The nanobody covered a patch of helices and adjoining loops on an addiction module antidote protein of the HigA family, where hydrophobic side chains lay among acidic ones. All structures and binding outcomes described here were predicted by computation, and none was measured.

Target sequence: MEKLRNITPGEILLEEFLIPLEISQYRLSKDLEIPQTRVSEIIKGNRRISADTAVRLSAYFGNSAKFWLGLQDDYDIENEMSEKSNEVKRIIRIRKVKEKIKTANDEIF

Starting nanobody sequence: QLQLVESGGGLVQAGGSMRLSCAASRNIGIFWIGWHRQAPGKQRELVAKILFSLALYADSVKGRFTISRDNTKNTVYLQMNSLKVEDTAVYYCAARRIFSGPDYWGQGTQVTVSS

The two are predicted to dock like this:
Amino acid sequence: MEKLRNITPGEILLEEFLIPLEISQYRLSKDLEIPQTRVSEIIKGNRRISADTAVRLSAYFGNSAKFWLGLQDDYDIENEMSEKSNEVKRIIRIRKVKEKIKTANDEIF
Amino acid sequence: QLQLVESGGGLVQAGGSMRLSCAASRNIGIFWIGWHRQAPGKQRELVAKILFSLALYADSVKGRFTISRDNTKNTVYLQMNSLKVEDTAVYYCAARRIFSGPDYWGQGTQVTVSS
Repeated sequence: MEKLRNITPGEILLEEFLIPLEISQYRLSKDLEIPQTRVSEIIKGNRRISADTAVRLSAYFGNSAKFWLGLQDDYDIENEMSEKSNEVKRIIRIRKVKEKIKTANDEIF
Repeated sequence: QLQLVESGGGLVQAGGSMRLSCAASRNIGIFWIGWHRQAPGKQRELVAKILFSLALYADSVKGRFTISRDNTKNTVYLQMNSLKVEDTAVYYCAARRIFSGPDYWGQGTQVTVSS
């Protein structure tokens, strides 16, 4: 089944924050006190947003760190679900067996 | 709760254009909004999705379909150009809040492309 690629947190940072506010990646790196390469790698989608970066971004833009971490989590989870669909199906099968056993045990009491 | 209502479907000749609308009952600024379609005898497929201003498309519609949003009207659009007979399907609007939440679905609108 064909699936669309995922929008990265870096694309959101660039297109929804930096470009509209006319902030360069260089200026962002200086204002956040982080290496310019960290900013560029995040923008390119080659580096995840860490909690450290999320706190710095949230302080700078006035939003929450969980906004940035949530975007990263959504991206990571969607990729993992796509890549590990067979593994996930096997785990779901295990859970369904355990739910059947738990229901039977709960009915004893 | 979020209610989604699709409109704009109908009959169109191949090569023609049509715009679908998905009206939401509340602010959708933090939702993934997608258009799915299901042709007779086929599985439902995602053809376009949008978050904020960022849009993605399936290869089969890229360059012909455009998803957009009007936040003042809580509405998402699917502009369909250069329509082909194989675009014939029921089109569904779907939404999911970022960071977790249930999927919300509209009732669907029929698009029929005649040769």

Residues were numbered sequentially along each chain, without an antibody numbering scheme. Each design was ranked against the working design, meaning the best up to that point, beginning with the starting nanobody.

The predicted result of K49H was a setback. In CDR2, binder K49 had rested against target L4 and formed a salt bridge with target E78. The variant could not be placed reliably on the target, but histidine, being shorter and mostly uncharged, was probably a poor substitute in those contacts.

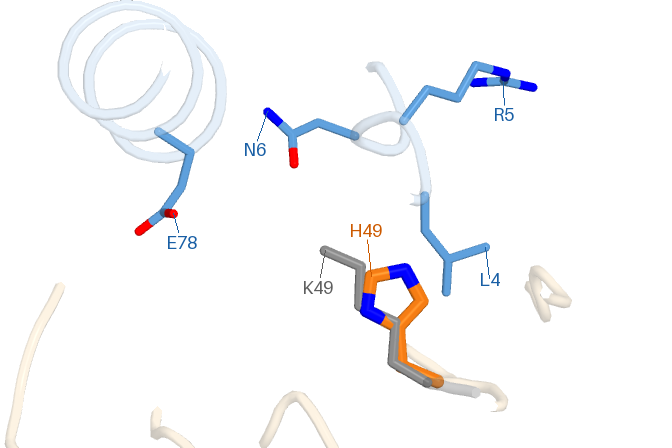
Binder swap K49H with target L4, R5, N6 and E78, showing the old side chain in gray, the new one in orange and target residues in blue. The close-ups each come from a single predicted structure, whose polar contacts are dashed; the description keeps to bonds found in a majority of the models.

With F52V/L54F/L56W in CDR2, the nanobody was expected to bind less well than the working design. Binder F52 had contacted target I12, E16 and F67; binder L54 had met target I7, E11, I12 and E15; and binder L56 had lain along target L4 through I7. No dependable arrangement emerged for the variant. Shrinking one side chain while enlarging two may have spoiled the fit, although no single swap could be blamed.

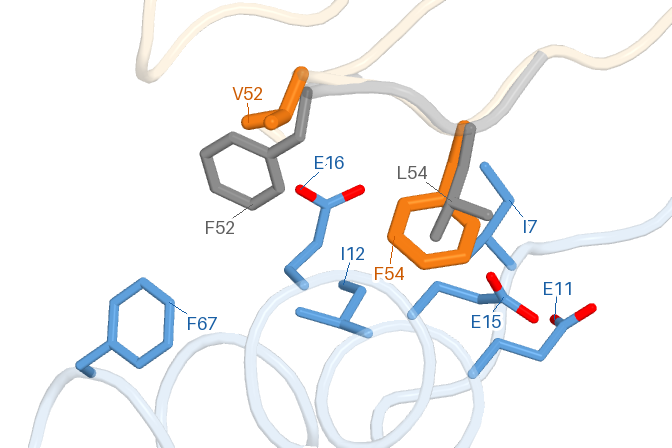
Binder swaps L54F and F52V, overlaid on the earlier pose, with target I7, E11, I12, E15, E16 and F67.

When L54R was introduced, modelled binding weakened. Target E11 and E15 might have seemed good partners for arginine, but binder L54 had also covered target I7 and I12. The new contacts were uncertain; a charged group plausibly suited those isoleucines less well than leucine had.

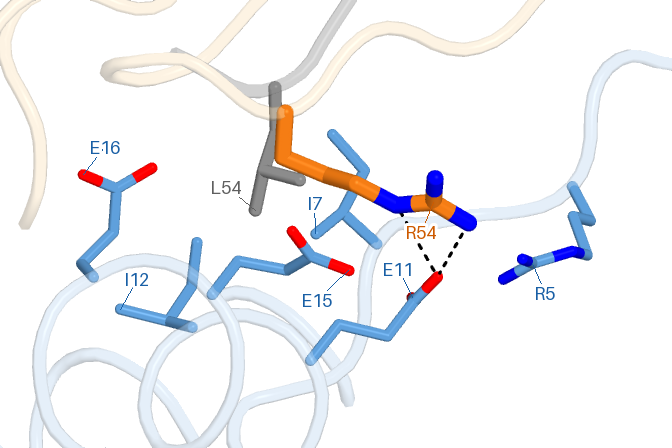
Binder swap L54R among target R5, I7, E11, I12, E15 and E16.

As far as predicted binding went, I98N in CDR3 was detrimental. Binder I98 had only grazed target D74, and the more polar variant had no trustworthy placement, so the contacts did not explain the decline.

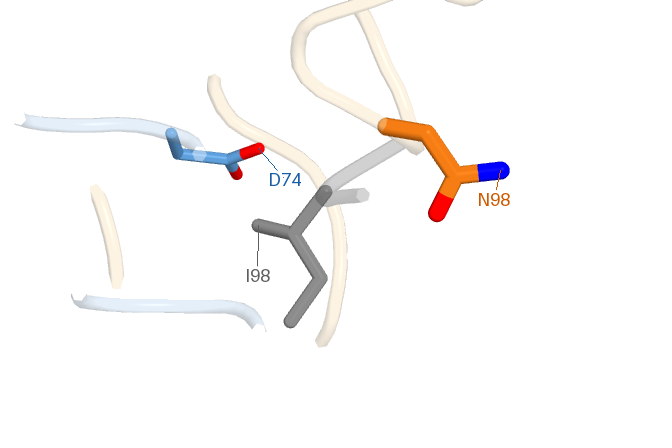
Binder swap I98N, overlaid on the earlier pose, beside target D74.

F52Y left the computed hold on the target looser. The swap added a hydroxyl to the binder ring that had nestled against target I12, E16 and F67. The variant's position was unresolved, but the extra bulk or polarity may have been unwelcome in this partly hydrophobic site.

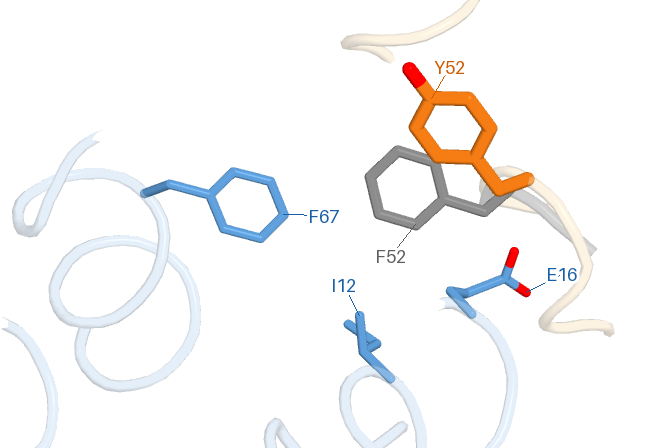
Binder swap F52Y, overlaid on the earlier pose, with target I12, E16 and F67.

Variant K49Q was predicted to lower affinity. Glutamine could offer hydrogen bonds but could not reproduce the salt bridge from binder K49 to target E78. Although no reliable complex was obtained, this result and that of K49H suggested that lysine's reach or charge mattered here.

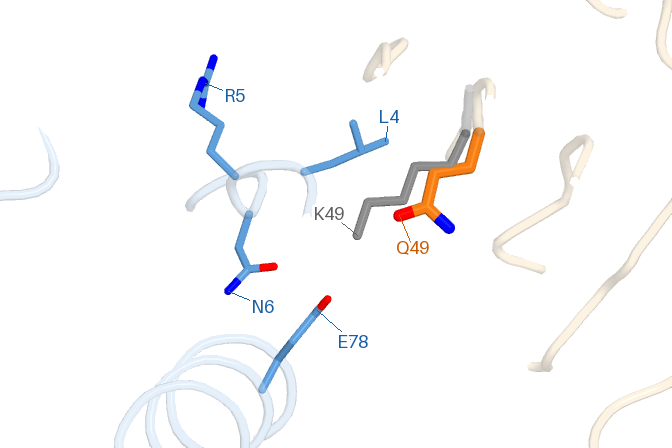
Binder swap K49Q, overlaid on the earlier pose, with target L4, R5, N6 and E78.

For L51F, the computed outcome was a step backward. Binder L51, in CDR2, had made only glancing contact with target I12. A larger ring might have extended that contact, but the variant found no convincing position. Crowding of the loop or interface was one possible cause.

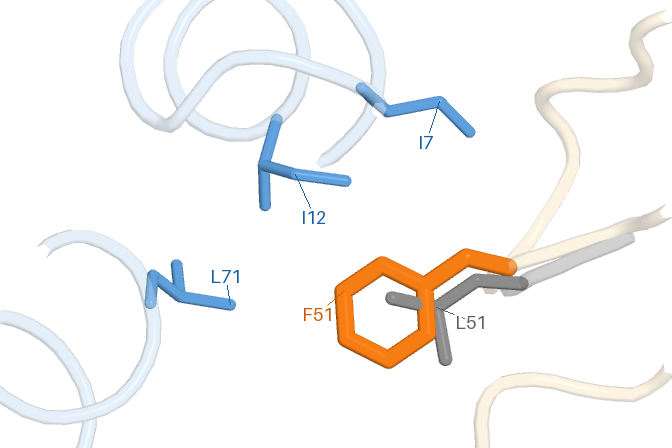
Binder swap L51F near target I7, I12 and L71.

With I30E in CDR1, the nanobody was predicted to be a better binder. Neither the hydrophobic isoleucine nor the acidic glutamate touched the target consistently, so direct contacts did not account for the gain. I30E was carried into the working design.

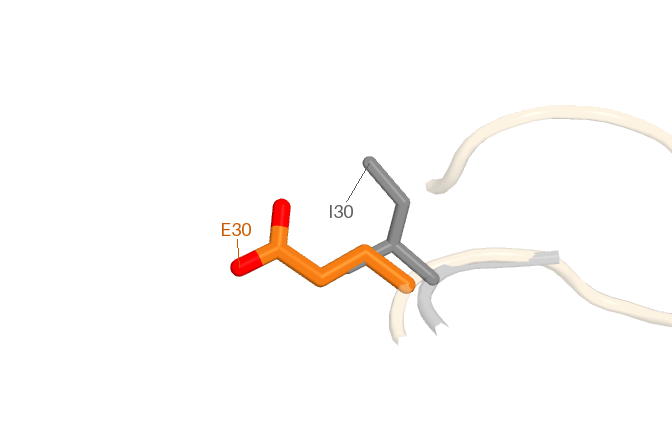
Binder swap I30E, with no target residue close enough to be drawn.

Introducing S53T/L56F/F99S weakened predicted binding. Binder T53 kept serine's hydrogen bonds to target E16 and added packing against it, while binder F56 retained target R5 and N6 but lost I7. In CDR3, binder S99 kept the contact with target G70 and the backbone hydrogen bond to target D74, but gave up the ring's contacts with target F67 and L71. Elsewhere, binder I98 gained target G70 and L71, and binder K49 lost target L4. The effects of the three swaps could not be separated, and the set was dropped.

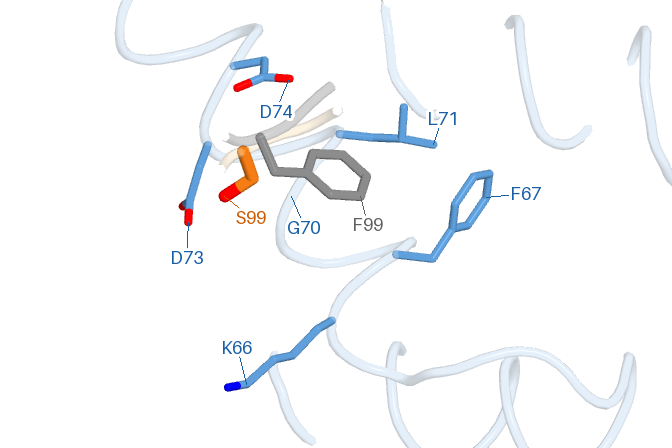
Binder swap F99S with target K66, F67, G70, L71, D73 and D74.

In terms of modelled binding, F52Y, now made alongside I30E, was strongly detrimental. Binder F52 had still been seated against target I12, E16 and F67, and the tyrosine variant again lacked a well-defined placement. Declines in both backgrounds suggested that the site tolerated the added hydroxyl poorly.

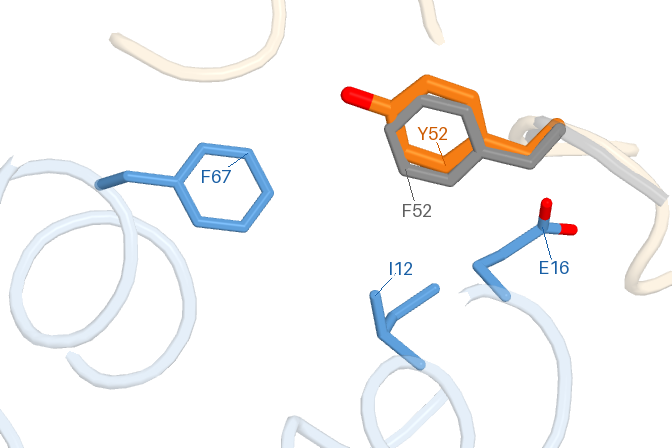
Binder swap F52Y beside target I12, E16 and F67.

L51F/F52W/F99K left the predicted grip on the target far looser. Binder L51 had brushed target I7, I12 and L71, binder F52 had sat on target I12, E16 and F67, and binder F99 had covered target F67, G70 and L71. The new contacts could not be established. Two larger rings and a new charge may together have mismatched this largely hydrophobic surface; only L51F had been tested alone, also unfavorably.

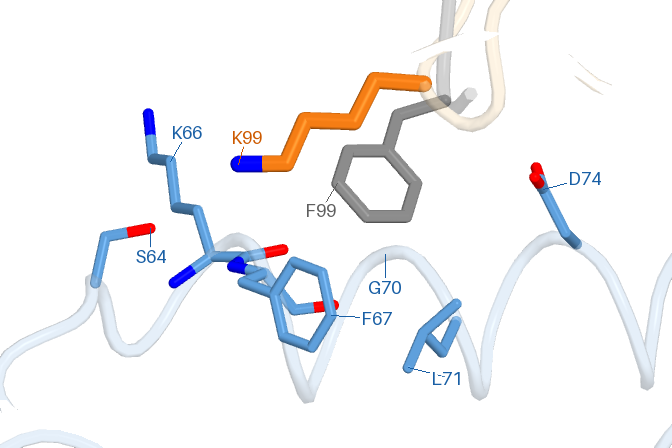
Binder swap F99K, overlaid on the earlier pose, with target S64, K66, F67, G70, L71 and D74.

Variant A58L was computed to enhance affinity. At the end of CDR2, binder A58 had scarcely reached target E2 and L4, whereas leucine lay against target E2, K3 and L4. The longer nonpolar side chain probably filled space beside the target's N-terminal loop. A58L joined I30E in the working design.

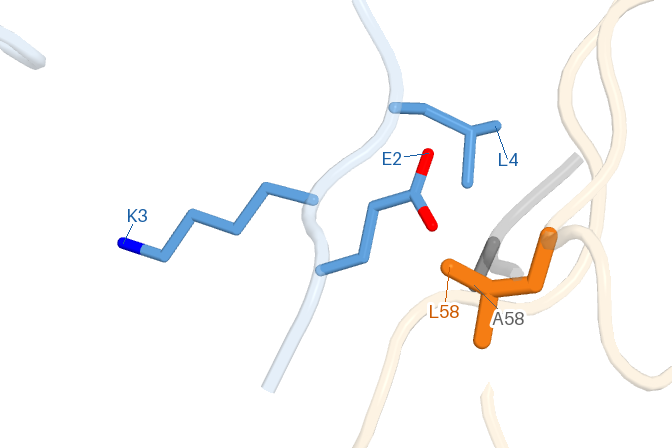
Binder swap A58L with target E2, K3 and L4.

The prediction for R96N was a setback. In the working design, binder R96 of CDR3 formed a salt bridge with target E78, whereas asparagine made no lasting contact. Binder L54 gained packing and a backbone hydrogen bond with target E16, and binder I98 gained target F67. However, binder L51 and F52 lost target I12, and binder K49 lost a hydrogen bond to target N6. These losses and the missing charge pair presumably outweighed the gains, and R96 stayed.

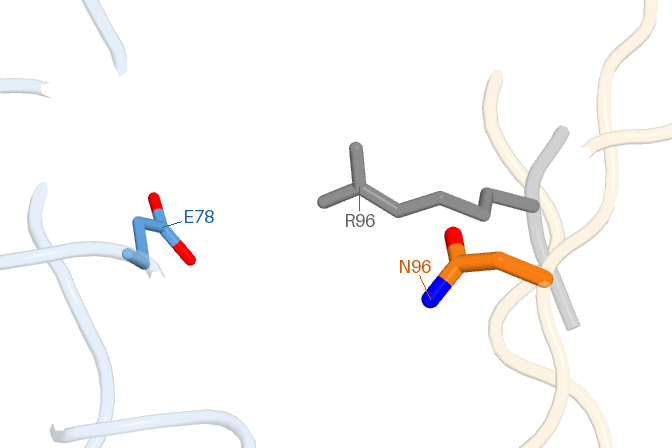
Binder swap R96N beside target E78.

With R97D/F99S/P102S in CDR3, the nanobody was expected to bind far better than the working design. Binder positions 97 and 102 had no persistent target contact before or after. Binder F99 had covered target F67, G70 and L71, with a backbone hydrogen bond to target D74. Serine instead lay against target K66 and hydrogen-bonded to target S64 and the backbone of target F67.

Binder E30 now hydrogen-bonded to target N63 and touched target F67. Against this, binder E45 came near the like charge of target E2, and binder K49, F52 and L54 lost contacts with target N6, I12 and E11, respectively. The charge reversal, smaller side chain and removal of proline may together have let CDR3 settle differently. F99S had also appeared in a poorer design, so the credit belonged to the combination, and all three swaps were carried forward.

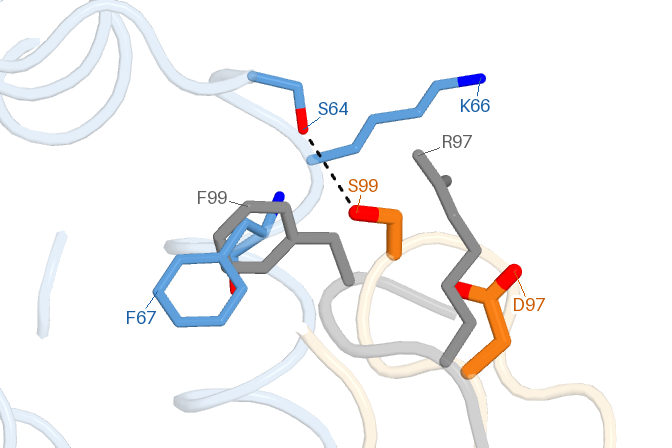
Binder swaps F99S and R97D, with the old binder overlaid on the new pose, near target S64, K66 and F67.

When S53T was introduced alone, computed binding was essentially unchanged. Both residues made backbone and side-chain hydrogen bonds to target E16, so the extra methyl group apparently mattered little, and binder S53 was retained. This cast some suspicion on L56F in the earlier S53T/L56F/F99S design, although the backgrounds differed.

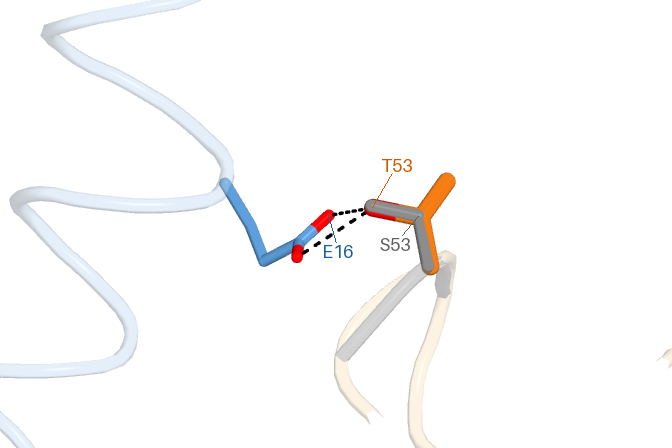
Binder swap S53T beside target E16.

As far as predicted binding went, F52R/S53R/L58A was detrimental. Binder R52 still touched target E16 and F17 and added a hydrogen bond to the E16 backbone, but lost target F67. Binder R53 kept the backbone hydrogen bond to target E16, formed a salt bridge with it and reached target P20. Binder A58 retained target E2 but lost K3 and L4. Elsewhere, binder L56 gained target L4 and binder W32 lost target I7. The new polar contacts seemingly did not repay the lost packing, consistent with the earlier preference for leucine at binder position 58. None of these swaps was kept.

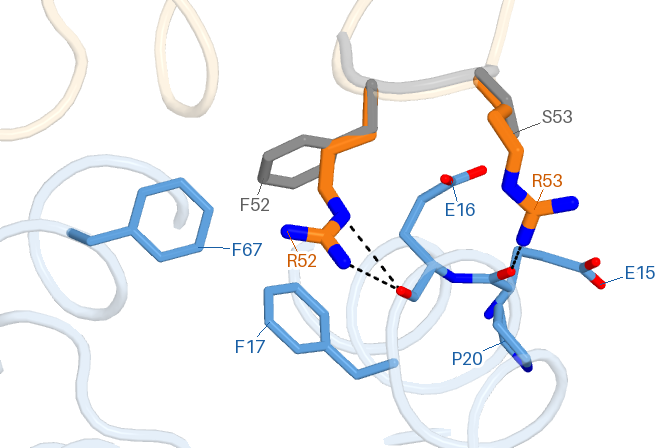
Binder swaps F52R and S53R with target E15, E16, F17, P20 and F67.

The highest-ranked design carried I30E/A58L/R97D/F99S/P102S. It was predicted to bind far better than the start, and its interface was modelled with confidence.

Final nanobody sequence: QLQLVESGGGLVQAGGSMRLSCAASRNIGEFWIGWHRQAPGKQRELVAKILFSLALYLDSVKGRFTISRDNTKNTVYLQMNSLKVEDTAVYYCAARDISSGSDYWGQGTQVTVSS

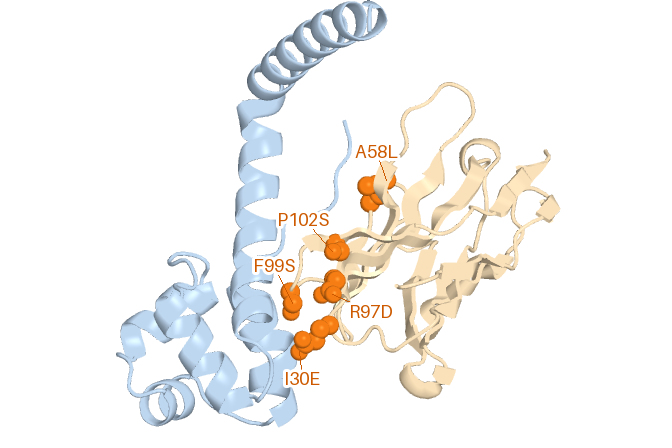
The whole final complex, with the target in pale blue, the binder in pale orange and side chains that differ from the start as orange spheres.

Overall, the predictions favored a closely fitted hydrophobic surface edged with hydrogen bonds. Binder W32, L51, L54 and L56 covered the patch formed by target I7 and I12, while binder F52 and I98 shared target F67. Binder L46, K49 and L58 gathered around target L4, with lysine preferred at position 49 and leucine over alanine at 58. Among polar contacts, a small hydroxyl side chain at binder position 53 suited target E16, and binder R96 paired with a target acid, D74 in the final model. Binder E30 and S99 engaged target N63 and S64, although S99 was favored only together with binder D97 and S102.

The predictions disfavored histidine or glutamine at binder position 49, phenylalanine at 51, tyrosine at 52, arginine at 54, and asparagine at 96 or 98. Every design that replaced binder F52 ranked lower, as did those with an aromatic ring at binder position 56, though the latter were tested only in combination with other swaps.